# Mutating a minibinder against a pea small heat shock protein

The target was the sHSP domain of the mitochondrial heat shock 22 kDa protein from Pisum sativum.

Target sequence: VLSAASRRGWDARETEDALFLRLDMPGLGKEDVKISVEQNTLTIKGEEGAKESEEKEKSGRRFSSRIDLPEKLYKIDVIKAEMKNGVLKVTVPKMKEEERNNVINVKVD

Starting binder sequence: GLQVELFSVNEKGNWRLIQAFADEKRGRYRLLVYQFFEKSGVPIEHEFDRSDKKEFESLLAIAIEKVRAN

Here is the predicted structure of the unmutated complex.
């Protein structure tokens, strides 16, 4: 039987293929969330009603996440994110072993 | 304001840390969650900021359960 904690709030699960993040963001839609990667750091920021009003902005829910993703372990250019029913799901695929040795294949034209 | 700090590490070497802060003058409550996956070496940090104290207390209870269940 799963605990209530495992079903609510946030979750991070790692498999051989990917890191999966799940964040409960009640009150937020996709317009309220910004996701970016800078220098291999994945940043997620969310604020309830950020563009709607000043009063709601001061009283709203806020979320922030930071995930440091070493380049040789993760494929940062293909991160996927989905917001549905107040739940943000982010998938960060892992590099295969060949790619994890910092091998950069240069195309010869 | 309120300050809670809990830490755990499991048999796989994964650790979790939570810290909770209250700013009663501004009516804001912050939960900081840190997780570390030993196999991949990836640190994860989350911050949850709320203005509703009861909602925050519910979120904190969840966080405590997650740290203890690690």
């Amino acid at each position: 039987v799963l605990s209530a904690a495992s079903r609510r709030g946030w979750d991070a699960r790692e498999t051989e293929d990917a890191l999966f993040l799940r964040l409960d963001m009640p009150g937020l839609g996709k317009e309220d969330v910004k996701i970016s990667v800078e220098q291999n750091t994945l940043t997620i920021k969310g604020e309830e009603g950020a563009k709607e009003s000043e009063e709601k902005e001061k009283s709203g829910r806020r979320f922030s996440s930071r995930i440091d993703l070493p380049e040789k372990l993760y494929k940062i250019d293909v991160i996927k994110a989905e917001m549905k029913n107040g739940v943000l799901k982010v998938t960060v695929p892992k590099m295969k072993e060949e790619e994890r040795n910092n091998v950069i294949n240069v195309k010869v034209d | 304001g309120l300050q809670v700090e809990l830490f755990s590490v499991n048999e796989k070497g994964n650790w979790r840390l939570i810290q909770a802060f209250a700013d009663e003058k501004r009516g804001r409550y912050r939960l900081l969650v840190y997780q570390f996956f030993e196999k991949s070496g990836v640190p994860i940090e989350h911050e949850f900021d709320r203005s509703d104290k009861k909602e925050f207390e519910s979120l904190l209870a969840i966080a405590i359960e997650k740290v203890r269940a690690n």

Every structure and every effect on binding described here came from computation, not experiment.

## Round 1: V33L and D49Y

The V33L, D49Y variant of the binder lost predicted affinity relative to the starting design. On binder strand 3, leucine 33 lay against target W10, as valine had. On strand 4, tyrosine 49 kept the backbone pairing with target R62 but removed a negative charge beside that arginine. The lost charge may have mattered, although the two mutations were not separated. The start remained the running best.

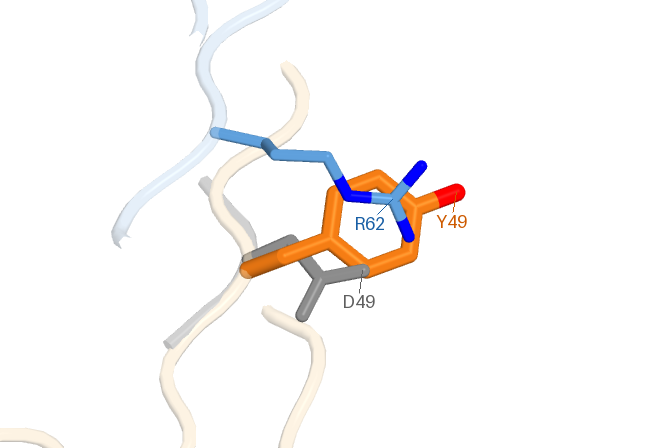
D49Y beside target R62, with the old side chain in gray, the new one in orange and the target in blue. Dashes in these pictures mark polar contacts in a single prediction; the description keeps to bonds found in a majority of the models.

## Round 2: R16I, Q19E, L59Y and N70Q

With R16I, Q19E, L59Y and N70Q, the binder was predicted to underperform the running best by a wide margin. Only position 59, in the binder's helix, touched the target steadily. Leucine had rested on target W10, while tyrosine also reached G9 and hydrogen-bonded to the backbone of target D24. Added contacts did not make a better design, and all four mutations were dropped.

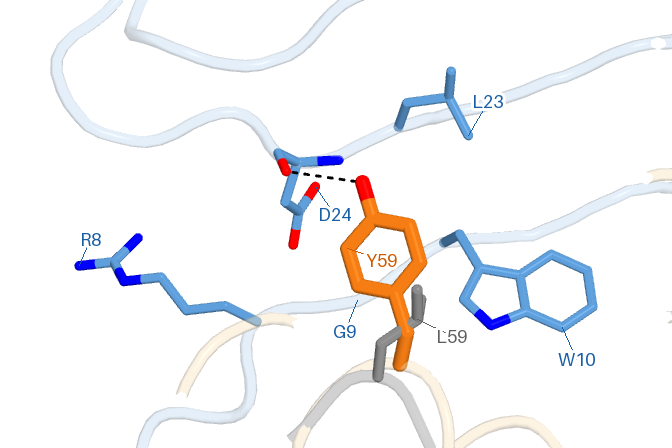
L59Y near target G9, W10 and D24, with the old binder laid onto the new pose.

## Round 3: P43L

Bearing P43L, the binder was expected to bind the target far less strongly. Proline 43 on strand 4 had paired its backbone with target D68. Leucine paired with target R66 instead, the pose shifted, and binder V42 left target Y74. In this sequence, the strands seemed to have slipped into a poorer register, so proline stayed.

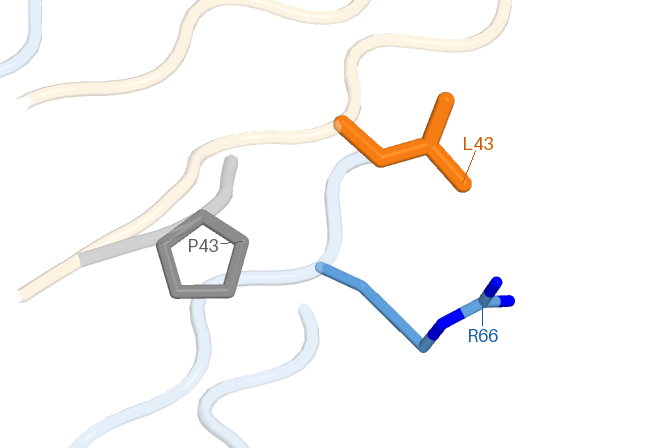
P43L beside target R66, with the old binder superimposed on the new pose.

## Round 4: E47S and R50M

The E47S, R50M variant gained predicted affinity and became the running best. Both positions lay on binder strand 4. Serine 47 preserved the backbone hydrogen bond to target S64. Arginine 50 had pressed against target R61 and F63, bringing two positive charges together, whereas methionine only grazed R61. This round alone could not show which mutation helped.

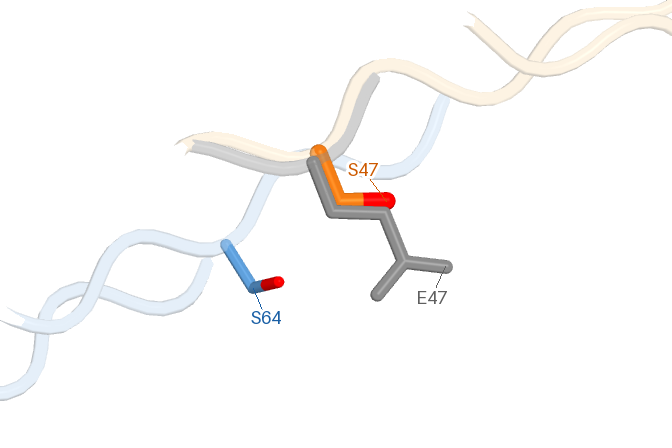
E47S beside target S64.

## Round 5: D49N

When D49N was assessed, the modelled binder underperformed the running best. Asparagine retained the backbone pairing with target R62 and even added a hydrogen bond and packing there. Like the earlier tyrosine, however, it was uncharged, which suggested that an acid suited this arginine-rich stretch of the target. Aspartate was kept.

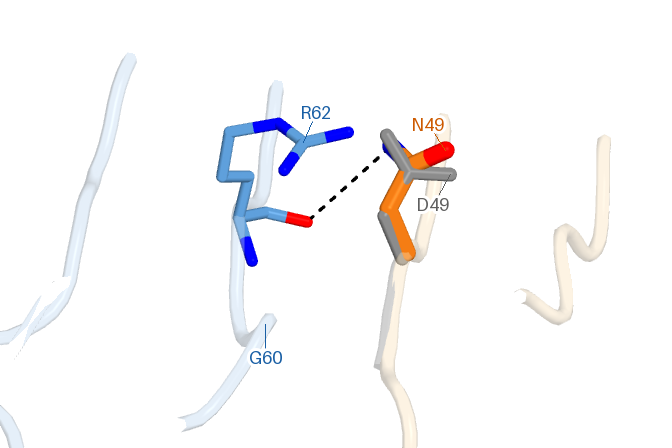
D49N with target G60 and R62.

## Round 6: M50R

Carrying M50R, the binder was predicted to bind with about the same strength. The restored arginine again met target R61 and F63 and hydrogen-bonded to the R62 backbone. Because this variant differed from the start only by E47S, it pointed to serine 47 as the source of the earlier gain, though the contacts did not explain why. The running best kept M50.

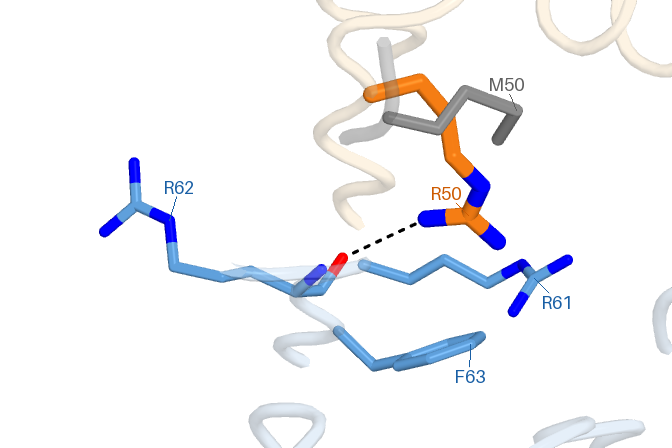
M50R with target R61, R62 and F63.

## Round 7: V33I, Q35E, E45Q and S47Q

The V33I, Q35E, E45Q, S47Q variant roughly kept its predicted affinity and was not carried forward. Isoleucine 33 still touched target W10, and binder position 35 still only brushed target W10 and A12. Glutamines 45 and 47 maintained the backbone bonds to target R66 and S64, a kind of contact that many side chains can support.

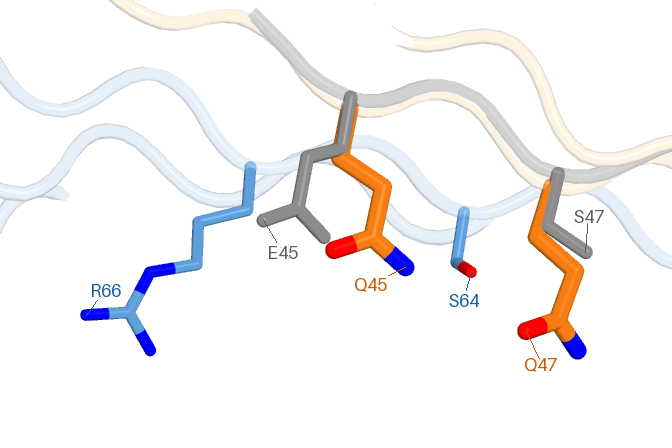
E45Q and S47Q opposite target R66 and S64.

## Round 8: M50V and I62L

With M50V and I62L, the binder fell slightly short of the running best in the prediction. Valine 50 settled against target R61, and leucine 62 in the helix extended its reach from target R8 to G9 and W10. Meanwhile, binder H46 lost its packing with target L23, which may have offset those additions. Neither mutation was kept.

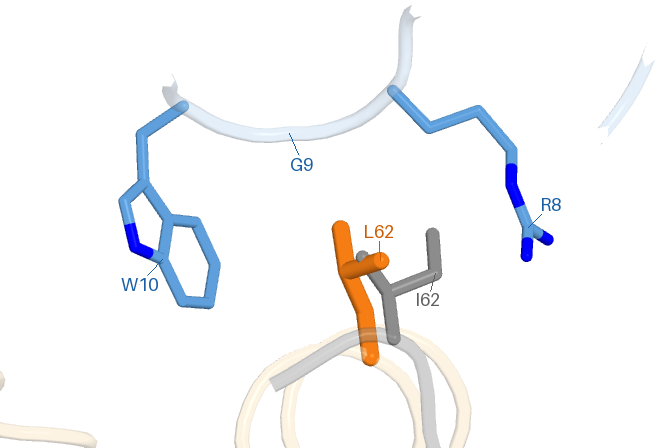
I62L beside target R8, G9 and W10.

## Round 9: F48D

Bearing F48D, the binder was computed to bind slightly more strongly, and it became the running best. Phenylalanine 48 on strand 4 had nestled against target W10 and F63. Aspartate exchanged that aromatic packing for a salt bridge with target R61. Elsewhere, binder R16 paired with target D11, and binder Q35 hydrogen-bonded to target W10 and A12. These polar contacts plausibly made up for the missing ring.

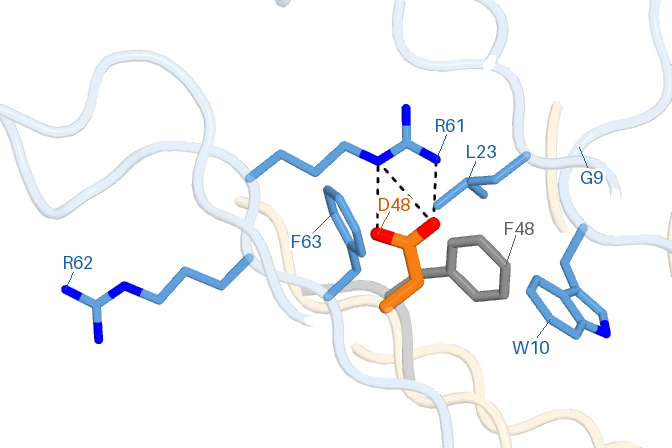
F48D among target W10, L23, R61 and F63.

## Round 10: V33Y, P43L, S47E and N70Q

The V33Y, P43L, S47E, N70Q variant held about the same predicted affinity and was set aside. Tyrosine 33 lay on target W10, glutamate 47 paired with the backbone of target S64, and the binder's last residue still made no steady contact. This time leucine 43 stayed in register with target D68. Neither leucine 43 nor glutamate 47 therefore brought a net penalty in every setting.

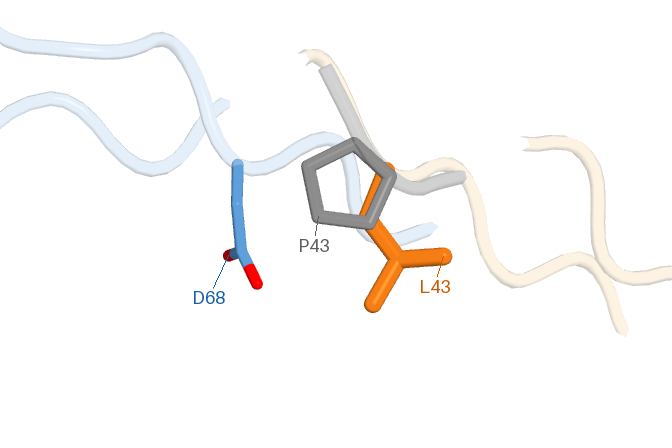
P43L beside target D68.

## Round 11: P43F

Assessed with P43F alone, the modelled binder performed like the running best, which stayed unchanged. Phenylalanine reproduced both of proline's contacts with target D68, the backbone hydrogen bond and the packing. With the strand pairing intact, the larger ring apparently made little difference.

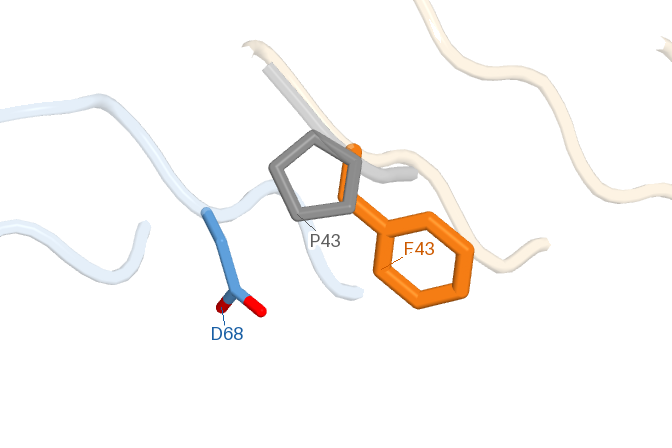
P43F beside target D68.

## Round 12: D49E

With D49E, the binder was expected to bind with essentially unchanged strength, and aspartate stayed. Glutamate preserved both the backbone bond to target R62 and the negative charge. Set beside asparagine and tyrosine, it strengthened the inference that charge mattered here, although neither acid showed a direct salt bridge.

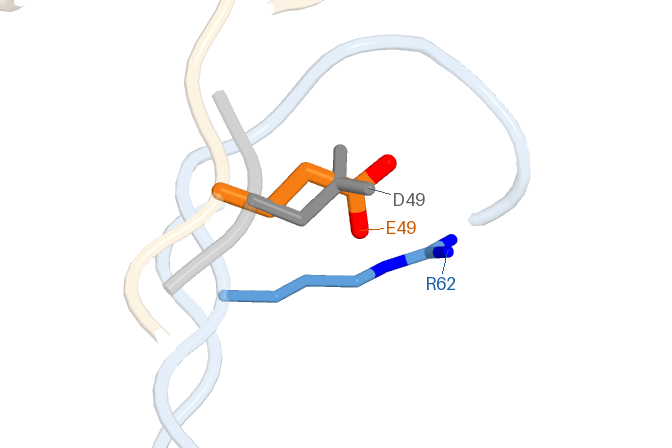
D49E beside target R62.

## Round 13: V33F and P43F

The V33F, P43F variant approximately retained its predicted affinity and was not adopted. Phenylalanine 33 leaned on target W10, and phenylalanine 43 held the backbone pairing with target D68. As with the earlier tyrosine, there seemed to be room for a ring at binder position 33, without evident benefit.

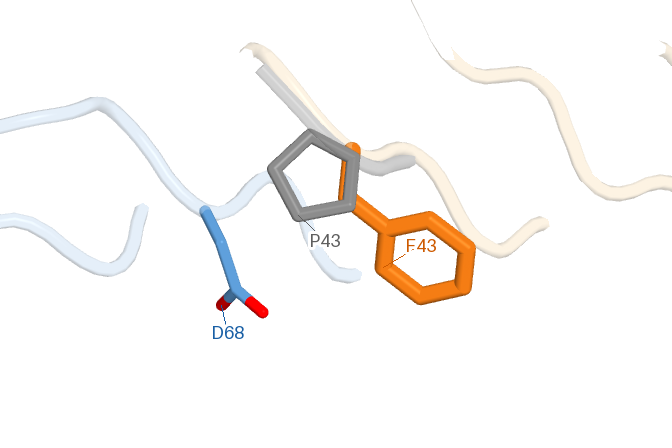
P43F next to target D68.

## Round 14: R16I, P43F, D48F and S51D

With R16I, P43F, D48F and S51D, the binder was predicted to outperform the running best slightly, and it took over that place. Isoleucine 16 on strand 2 gave up the salt bridge to target D11. Phenylalanine 48 traded the bridge to target R61 for hydrophobic packing on W10, L23 and F63, while phenylalanine 43 stayed against target D68. In a binder loop, position 51 moved its hydrogen bond from the backbone of target S59 to G60. No single mutation could take the credit.

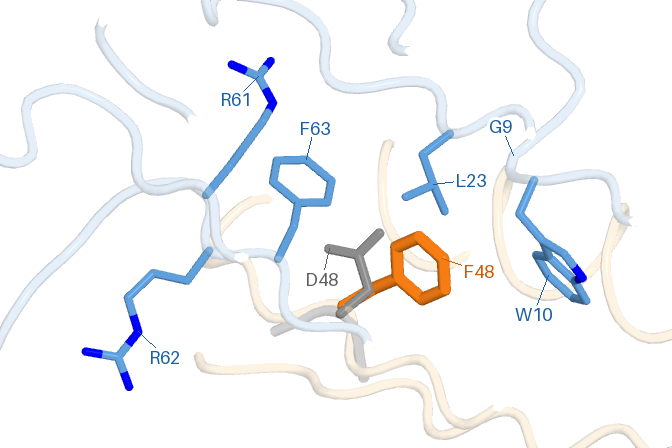
D48F among target W10, L23, R61 and F63.

## Round 15: R28Q, V42K, S47W and A63V

Bearing R28Q, V42K, S47W and A63V, the binder was predicted to bind far less strongly and was discarded. It could not be placed reliably on the target, so only the old contacts offered clues. Binder R28 had bonded to target G60, and binder S47 to target S64. Binder V42 and A63 had touched the target's Y74 and W10, respectively. Charge or extra bulk at those small nonpolar positions might have been disruptive, but the cause remained unresolved.

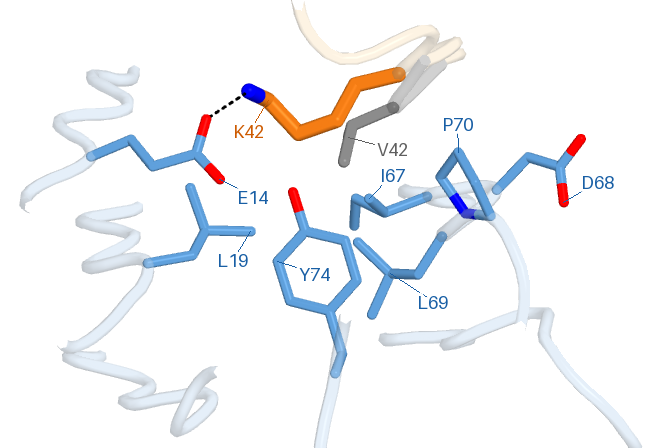
V42K with target E14, L19, P70 and Y74.

## Round 16: E55Y

The E55Y variant kept roughly the same predicted affinity. Glutamate 55 in the binder's helix had formed salt bridges with target R7 and R61, whereas tyrosine lay against target P26 and R61. Packing appeared to compensate for the lost charge pairing, and glutamate was retained.

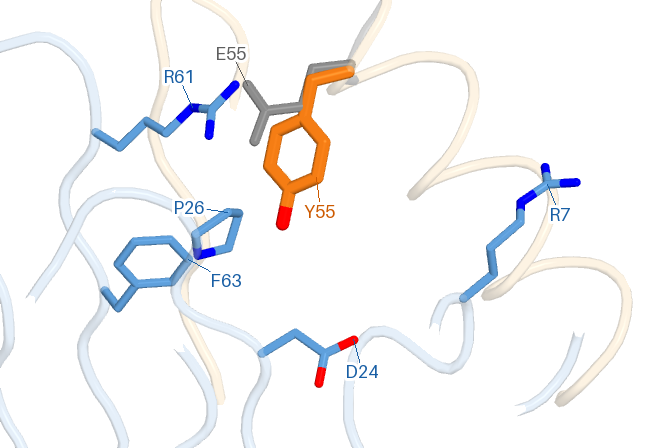
E55Y near target R7, P26 and R61.

## The final design

The overall best came from round 14 and was predicted to bind far better than the start. It carried R16I, P43F, E47S, R50M and S51D, with position 48 back at its original phenylalanine.

Final binder sequence: GLQVELFSVNEKGNWILIQAFADEKRGRYRLLVYQFFEKSGVFIEHSFDMDDKKEFESLLAIAIEKVRAN

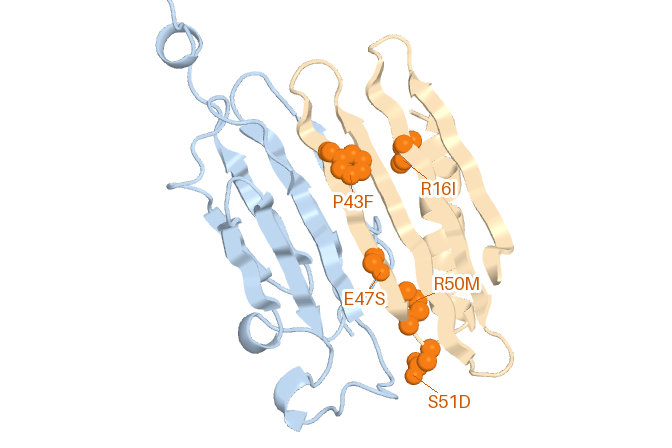
The whole final complex, with the target in pale blue, the binder in pale orange and the side chains that differ from the start as orange spheres.

## What this target wanted from a binder

The predictions favored a binder whose strand 4 paired in register with the target, joining binder positions 43, 45, 47 and 49 to the backbones of target D68, R66, S64 and R62. Proline or phenylalanine suited position 43, and an acid suited 49. Serine at 47 apparently helped the starting sequence, though glutamine and glutamate were tolerated in later combinations.

Beside that strand, the favored design surrounded target W10 with binder V33, H46, F48, A63 and K66, and placed the nonpolar V42 and I44 against target Y74 and I67. Binder position 33 accepted larger hydrophobic or aromatic side chains in several combinations. Positions 48 and 55 each worked either as an aromatic that packed or as an acid that paired with target R61.

The predictions argued against neutralizing binder position 49 or shifting the strand register. They also counseled caution with the mutation sets containing L59Y and V42K, although neither mutation was tested alone.